# Nanobody variants against a TonB C-terminal domain-containing protein

A valine in a target loop is the hub of this site, with aromatic, aliphatic and acidic side chains of the starting binder gathered around it. The target is a TonB C-terminal domain-containing protein from Methylobacteriaceae, and the binder is a 124-residue nanobody. Every complex described here is a computer model, and every binding outcome is a prediction drawn from those models rather than a measurement.

Target sequence: MFLTPAGASAQTRVTPEVREWLSALVAKVATAVKVTRPTPGKRRPVVVEVRVVVAADGTLRDVSVERGSGSRRTDESALAAVMAAAPFGPPPKELLARDGTADLSFPMELAHRR

Starting nanobody: EVQLVESGGGLVQPGGSLRLSCAASGFTVSHNDVGWFRQAPGQEREFVALIYSVGGLTDYSDSAKGRFTISRDNAKNTVYLQMNSLKPEDTGVYFCAARVTLTMDTGDSAFDYWGQGTQVTVSS

A model of the two together, with the target as the first chain:
């Protein structure tokens, strides 16, 4: 067993359990984006990087903007979509930190800012 | 226009190491999935490694686990594949591949953008 030093580029590997859980999360977020953002008039895709903290029991503990789009309204829409997509279910143990939470970031592409 | 340009291939002896680079333009590596595939002559292109936009997670084929490490440098908009303990079976053309769709699929049909490839030859 090897310990990875803090600050190294070591990343959590995808296992079958991680793949299953993340695939479900991605699908829920994608569905929530469609529901909370109706068909846009003009296509100007923007990206919001969000951070989610999910407890071991599957409870969404926090959702925040890691990197904004430049629009508060768009960033708030991204957060609302993630909250609407919850709950995400218990994360696999491979994703849990010592405090029992899974802490992940991912980009969300939203259609158009006005 | 998205462009992916691979470099770092070459001839190396068994047990040796190489670091491949994939320099991206028209595309931000930190916001999207970027990975490596390889193809030996007469074989289908096979998955090697991927760094996901989601959580910065990494994924490896069984043959790459423990020997290869994928990483990215956001400032240079570049993804790397560090290949250690190389074997003759690792010989082939290595392609950088990328996609903008959020998915966990590692099949080559799930990738939208491809580089031209860089040759890696492991021979005694």
């Amino acid at each position: 067993m090897f310990l990875t030093p803090a600050g190294a580029s070591a990343q959590t590997r995808v296992t079958p359990e991680v793949r299953e859980w993340l695939s479900a999360l991605v699908a829920k977020v994608a569905t929530a984006v469609k529901v909370t953002r109706p068909t846009p008039g003009k296509r100007r895709p923007v990206v919001v990087e969000v951070r989610v903290v999910v407890a071991a029991d599957g409870t969404l503990r926090d959702v925040s903007v890691e990197r904004g789009s430049g629009s508060r309204r768009t960033d708030e829409s991204a957060l609302a979509a993630v909250m609407a997509a919850a709950p995400f279910g218990p994360p696999p143990k491979e994703l849990l930190a010592r405090d029992g939470t899974a802490d992940l970031s991912f980009p969300m592409e939203l259609a158009h800012r006005r | 226009e998205v462009q992916l340009v691979e470099s770092g291939g070459g001839l190396v002896q068994p047990g040796g190491s190489l670091r491949l680079s994939c320099a991206a333009s028209g595309f931000t590596v930190s916001h999207n999935d970027v990975g490596w595939f390889r193809q030996a002559p007469g074989q289908e292109r096979e998955f090697v490694a991927l760094i996901y936009s989601v959580g910065g997670l990494t994924d490896y084929s069984d043959s790459a686990k423990g020997r290869f490490t994928i990483s990215r440098d956001n400032a240079k908009n570049t993804v790397y594949l560090q290949m250690n303990s190389l074997k003759p079976e690792d010989t082939g053309v290595y392609f950088c591949a990328a996609r903008v769709t959020l998915t966990m699929d590692t099949g080559d049909s799930a990738f939208d953008y491809w580089g031209q490839g860089t040759q890696v030859t492991v021979s005694s």

Residues are numbered sequentially along each chain, not by an antibody scheme, which makes that target valine Val14. Every replacement is in the nanobody, whose binding loops are CDR1, CDR2 and CDR3. Each mutant is built on and compared with the running best, initially the starting nanobody.

## 1. Histidine in place of Thr58

In what direction, if any, would histidine in place of Thr58 move predicted binding? Downward.

Thr58 in CDR2 rests against the target's Gln11, and its backbone hydrogen-bonds to the target backbone at Thr12 and Val14. The mutant cannot be placed reliably on the target. Threonine's branched side chain favors an extended backbone, so histidine may support this pairing less well.

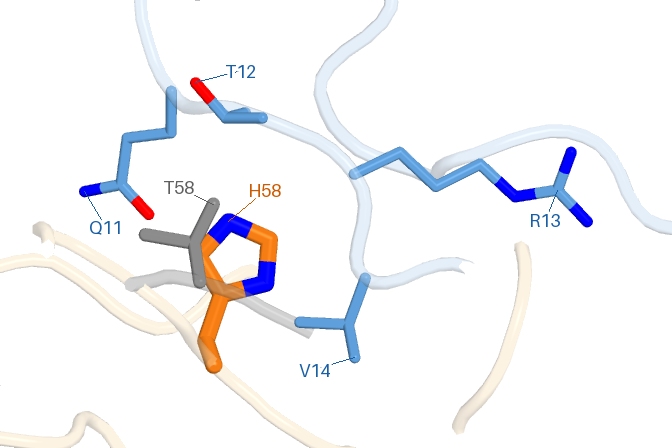
Histidine (orange) in place of Thr58 (gray), with target residues Gln11, Thr12, Arg13 and Val14 in blue. The close-ups each come from a single predicted structure, whose polar contacts are dashed; the text counts only contacts that most of the models share.

## 2. Lysine in place of Leu57

Is the mutant with lysine in place of Leu57 predicted to bind more tightly than the running best? No; modelled binding is far weaker.

Leu57 in CDR2 nestles against the target's Thr12, Val14 and Leu22. With lysine, no dependable arrangement of the complex emerges. The likely difficulty is that a charged group would have to shed water to occupy this largely nonpolar patch.

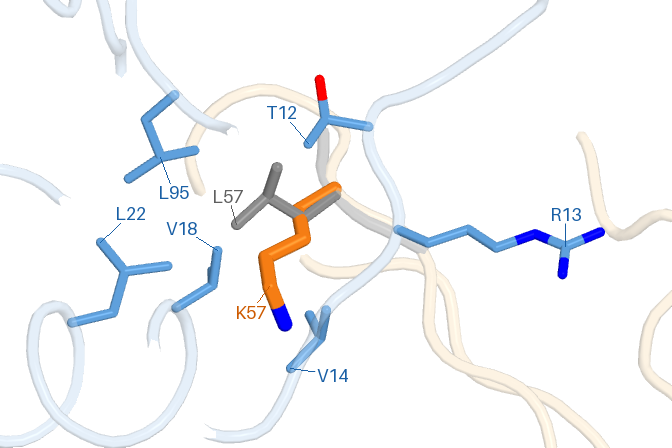
Lysine in place of Leu57, overlaid on the earlier pose, with target residues including Thr12, Val14 and Leu22.

## 3. Leucine in place of Gly56

Does leucine in place of Gly56 leave predicted binding unchanged? Yes, essentially unchanged.

Gly56 in CDR2 only grazes the target's Gln11, while the leucine forms a backbone hydrogen bond with the target's Thr12. The added side chain finds no packing of its own, which may be why it brings no advantage. Glycine stays.

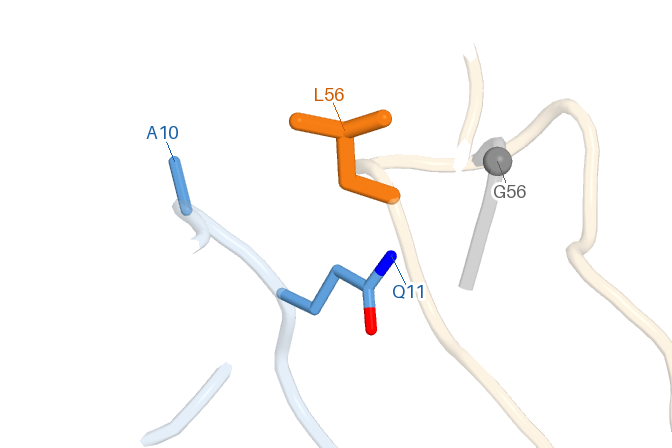
Leucine in place of Gly56, with the target's Ala10 and Gln11.

## 4. Glutamine in place of Ser53

Is glutamine in place of Ser53 a predicted upgrade over the running best? No, it's a downgrade.

Ser53 in CDR2 lightly brushes the target's Ser105, Phe106 and Pro107. The mutant's position on the target is uncertain, so its contacts cannot be read. A longer side chain may be hard to fit beside this strand.

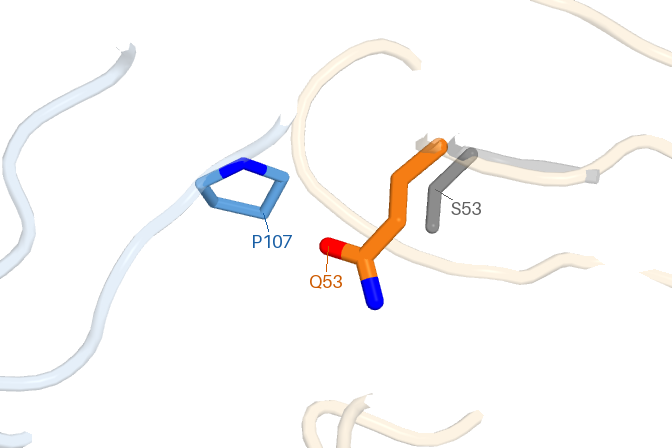
Glutamine in place of Ser53, with the target's Pro107.

## 5. Arginine in place of Thr101

Which way, if at all, would arginine in place of Thr101 move computed binding? Upward.

Thr101 in CDR3 has no consistent contact with the target, whereas arginine just reaches the target's Pro107 and Glu109. Nearby, the binder's Leu102 gains packing against the target's Val29, and the binder's Met104 loses its contact with the target's Val14. Attraction to the glutamate or a better seating of CDR3 could account for the gain. Arg101 is carried forward.

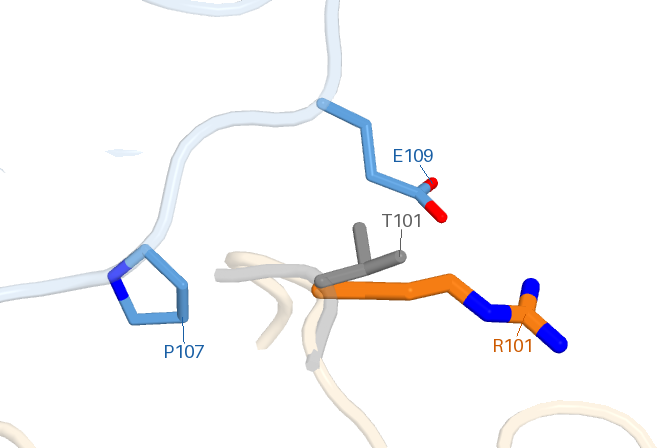
Arginine in place of Thr101, with the old binder overlaid on the new pose and the target's Pro107 and Glu109 drawn.

## 6. Arginine in place of His31

Is the mutant with arginine in place of His31 expected to bind more tightly than the running best? Yes, it binds more tightly in the model.

His31 in CDR1 touches and hydrogen-bonds to the target's Glu49. Arginine makes a salt bridge with that glutamate and also lies against the target's Arg67. This brings like charges close together, but the salt bridge appears to outweigh any repulsion. Arg31 joins the running best.

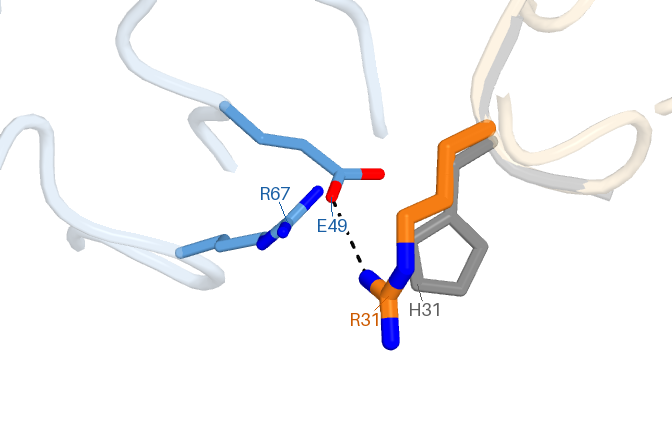
Arginine in place of His31, with the target's Glu49 and Arg67.

## 7. Serine in place of Gly55

Does serine in place of Gly55 leave modelled binding unchanged? No, it goes down.

In the running best, Gly55 of CDR2 makes no lasting target contact. Serine skims the target's Asp103 and Leu104, and the binder's Met104 regains contact with the target's Val14. These contacts do not explain the decline, though serine may sacrifice glycine's flexibility for little return. It is not kept.

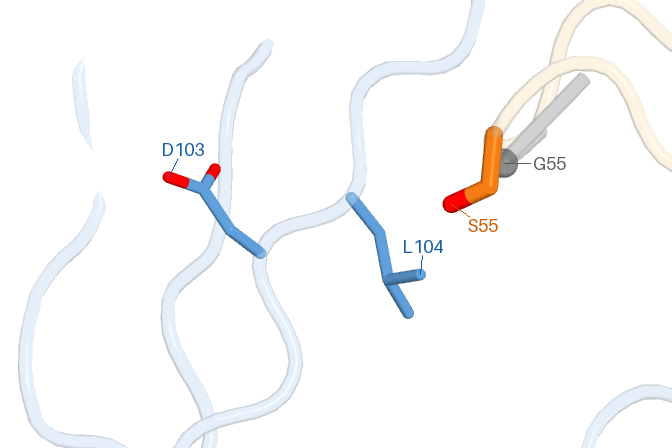
Serine in place of Gly55, with the target's Asp103 and Leu104.

## 8. Histidine in place of Ile51

Is histidine in place of Ile51 an upgrade for predicted binding? No, it's a downgrade.

Ile51 in CDR2 leans on the target's Gln11, while histidine finds no regular partner on the target. The nanobody shifts, and its Val100 loses contact with the target's Val47. An effect reaching CDR3 suggests that isoleucine helps hold the binding loops in position, and it stays.

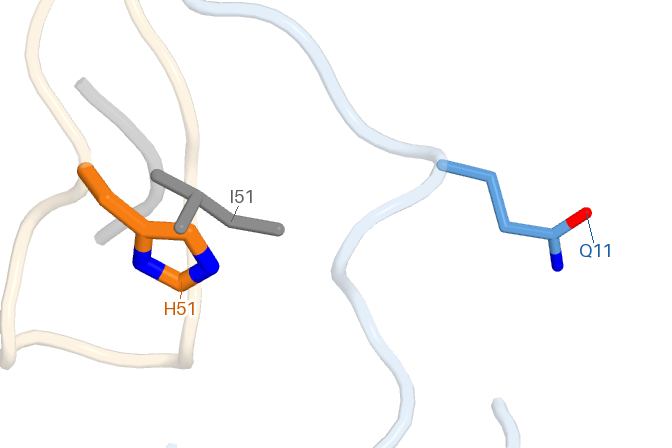
Histidine in place of Ile51, with the target's Gln11.

## 9. Isoleucine in place of Val54

In what direction, if any, would isoleucine in place of Val54 move predicted binding? Upward.

Val54 in CDR2 sits against the target's Leu22, Leu104 and Phe106, a hydrophobic patch where helix meets strand. Isoleucine has the same partners. It keeps valine's branching and adds a carbon, so it probably fills the space more completely. Ile54 is carried forward.

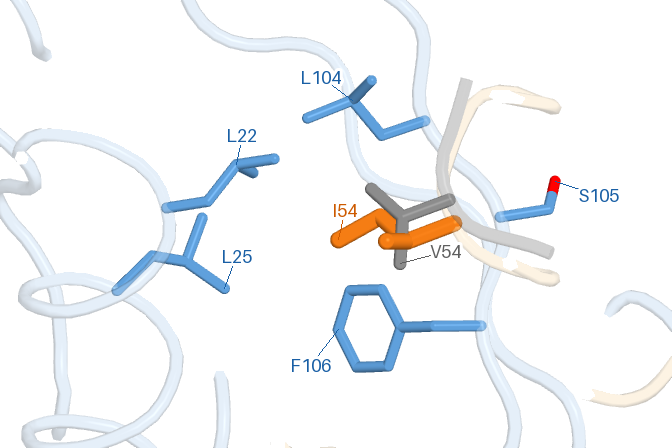
Isoleucine in place of Val54, with target residues including Leu22, Leu104 and Phe106.

## 10. Arginine in place of Gly55

Is the mutant with arginine in place of Gly55 predicted to hold the target more tightly than the running best? Yes, its computed binding is tighter.

Gly55 now makes only glancing contact with the target's Leu104 and Ser105. Arginine extends from CDR2 along the target's Leu95 and Leu104 and hydrogen-bonds to the Leu95 backbone, while the binder's Ile51 loses contact with the target's Gln11. Unlike serine, arginine seems long enough to repay the loss of glycine, offering a nonpolar stem and a hydrogen-bonding tip. Arg55 enters the running best.

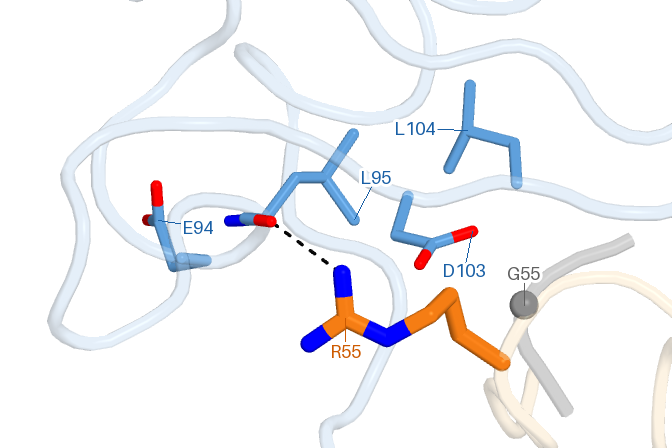
Arginine in place of Gly55, with the target's Glu94, Leu95, Asp103 and Leu104.

## 11. Arginine in place of Leu57

Does arginine in place of Leu57 leave predicted binding unchanged? No, it falls steeply.

Leu57 now contacts the target's Thr12, Val14 and Leu95, and the mutant yields no trustworthy pose. Together with the lysine result, this suggests that the patch suits a compact hydrophobic side chain and accommodates a long, charged one poorly. Leucine is retained.

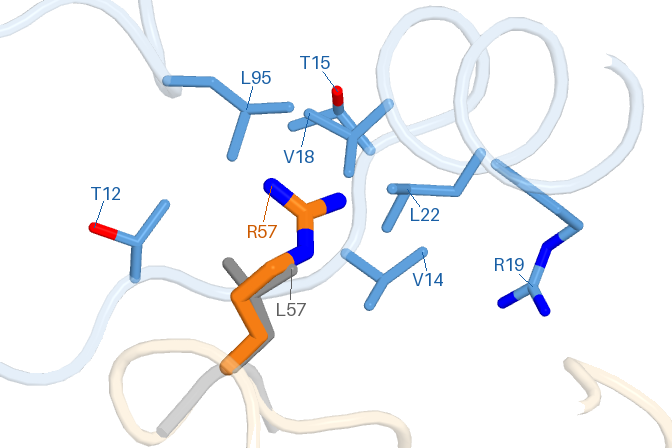
Arginine in place of Leu57, overlaid on the earlier pose, with target residues including Thr12, Val14, Leu22 and Leu95.

## 12. Tryptophan in place of Asp59

Is tryptophan in place of Asp59 an expected upgrade over the running best? No, it's a large downgrade.

Asp59 in CDR2 touches the target's Val14 and forms a salt bridge with its Arg19. Tryptophan spreads over the target's Val14, Pro16 and Arg19 but cannot pair with the charge. The binder's Tyr52 and the backbone of its Met104 gain hydrogen bonds to that arginine, while its Tyr52 and Val100 lose packing against the target's Val14 and Pro107, respectively. The new contacts apparently cannot make up for the lost salt bridge and packing, so aspartate stays.

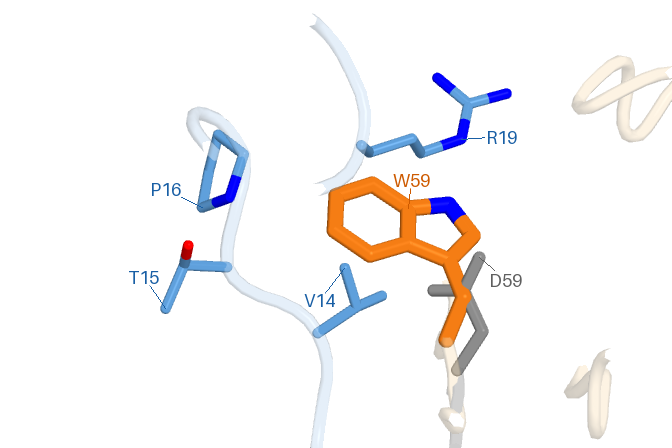
Tryptophan in place of Asp59, with the target's Val14, Thr15, Pro16 and Arg19.

## 13. Lysine in place of Ile54

Which way, if at all, would lysine in place of Ile54 move modelled binding? Sharply downward.

In the running best, Ile54 presses against the target's Leu22 and Phe106. The lysine mutant has no convincing placement, plausibly because these hydrophobic residues do little to stabilize a buried charge. The running best stands.

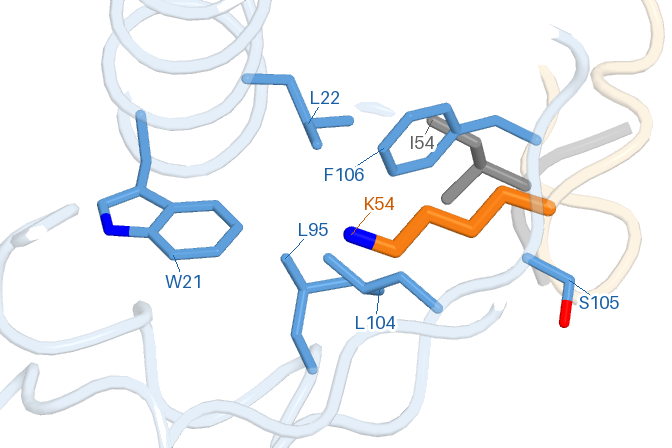
Lysine in place of Ile54, overlaid on the earlier pose, with target residues including Leu22, Leu104 and Phe106.

## 14. Glutamate in place of Ile54

Is the mutant with glutamate in place of Ile54 predicted to bind more tightly than the running best? No; computed binding is much weaker.

Isoleucine's packing against the target's Leu22 and Phe106 gives way to faint contact with its Leu22, Leu104 and Ser105. Since both positive and negative replacements fare badly, the position appears to depend on hydrophobic character. Isoleucine stays.

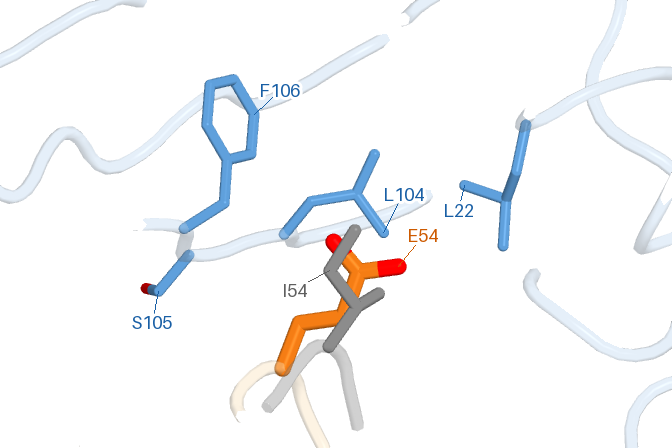
Glutamate in place of Ile54, with the target's Leu22, Leu104, Ser105 and Phe106.

## 15. Aspartate in place of Asn32

Does aspartate in place of Asn32 leave predicted binding unchanged? No, it drops a long way.

Asn32 in CDR1 scarcely reaches the target's Pro107. Aspartate gains a salt bridge with the target's Arg44, but the binder's Arg101 now lies near the target's Arg37. That repulsion, or the cost of removing water from aspartate, may contribute, although the contacts do not clearly explain so large a loss. Asparagine is kept.

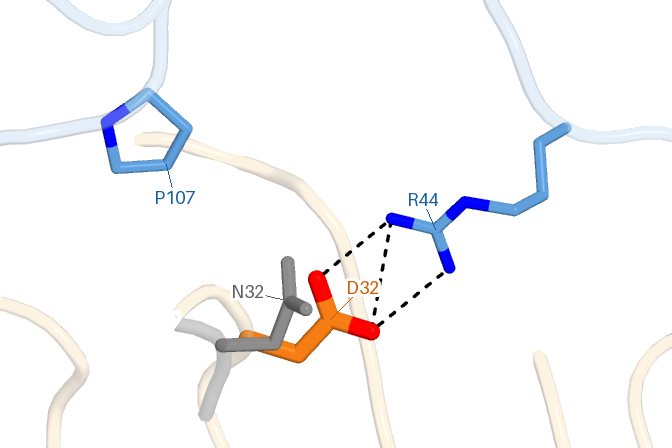
Aspartate in place of Asn32, with the target's Arg44 and Pro107.

## 16. Asparagine in place of Thr58

Is asparagine in place of Thr58 an upgrade for modelled binding? No, it's a major downgrade.

Asparagine keeps threonine's backbone hydrogen bonds to the target's Thr12 and Val14, and adds packing and a hydrogen bond with its Gln11. However, the nanobody shifts. Its Arg55 loses the hydrogen bond to the target's Leu95 and the packing against Leu104, instead forming a salt bridge with the target's Glu66 and a backbone hydrogen bond with Ser105. The binder's Ser53 settles against the target's Pro107, while the binder's Val100 leaves the target's Val47.

As histidine also fares worse here, threonine may be setting a local shape that positions the rest of the interface. It is retained.

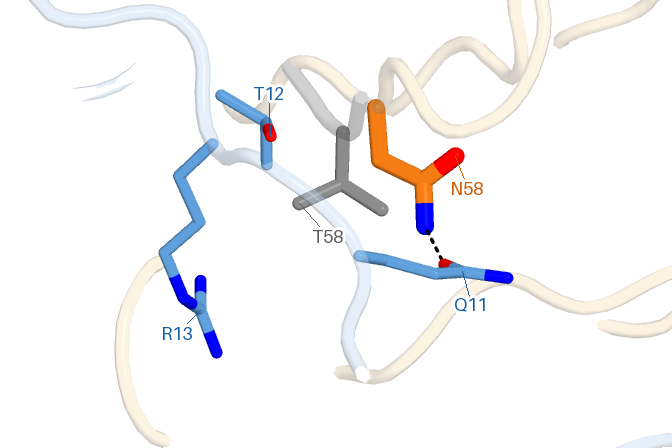
Asparagine in place of Thr58, with the target's Gln11, Thr12 and Arg13.

## The overall best

The best design has arginine in place of His31, Gly55 and Thr101, and isoleucine in place of Val54. It is predicted to bind far better than the starting nanobody, and its interface is modelled with confidence.

Final nanobody: EVQLVESGGGLVQPGGSLRLSCAASGFTVSRNDVGWFRQAPGQEREFVALIYSIRGLTDYSDSAKGRFTISRDNAKNTVYLQMNSLKPEDTGVYFCAARVRLTMDTGDSAFDYWGQGTQVTVSS

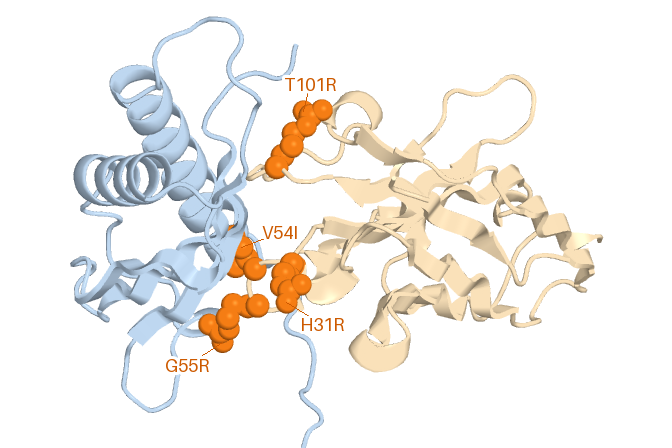
The whole final complex, with the target pale blue, the binder pale orange and the side chains that differ from the start as orange spheres.

## What this target wants from a binder

The predictions favor a hydrophobic center in CDR2, with Ile54 against the target's Leu22 and Phe106, and Leu57 against its Thr12, Val14 and Leu95. Alongside, the binder's Thr58 pairs with the target loop's backbone, while the aromatic Tyr52 and Tyr60 cover the target's Val14 and Arg13. CDR3 extends the nonpolar surface, with Val100 on the target's strands and Leu102 and Met104 along its helix.

Around that center, the models favor charged side chains with suitable partners: Asp59 for the target's Arg19, Arg31 for its Glu49, Arg55 for its Leu95 backbone and, more loosely, Arg101 near its Glu109.

The predictions disfavor lysine or glutamate at binder position 54, positive charge at 57, and giving up Thr58 or Asp59 for the alternatives tried. They also go against aspartate at 32, histidine at 51, glutamine at 53 and serine at 55. A new hydrogen bond or salt bridge is not enough by itself to improve predicted binding, so weigh each against what changes across the rest of the interface.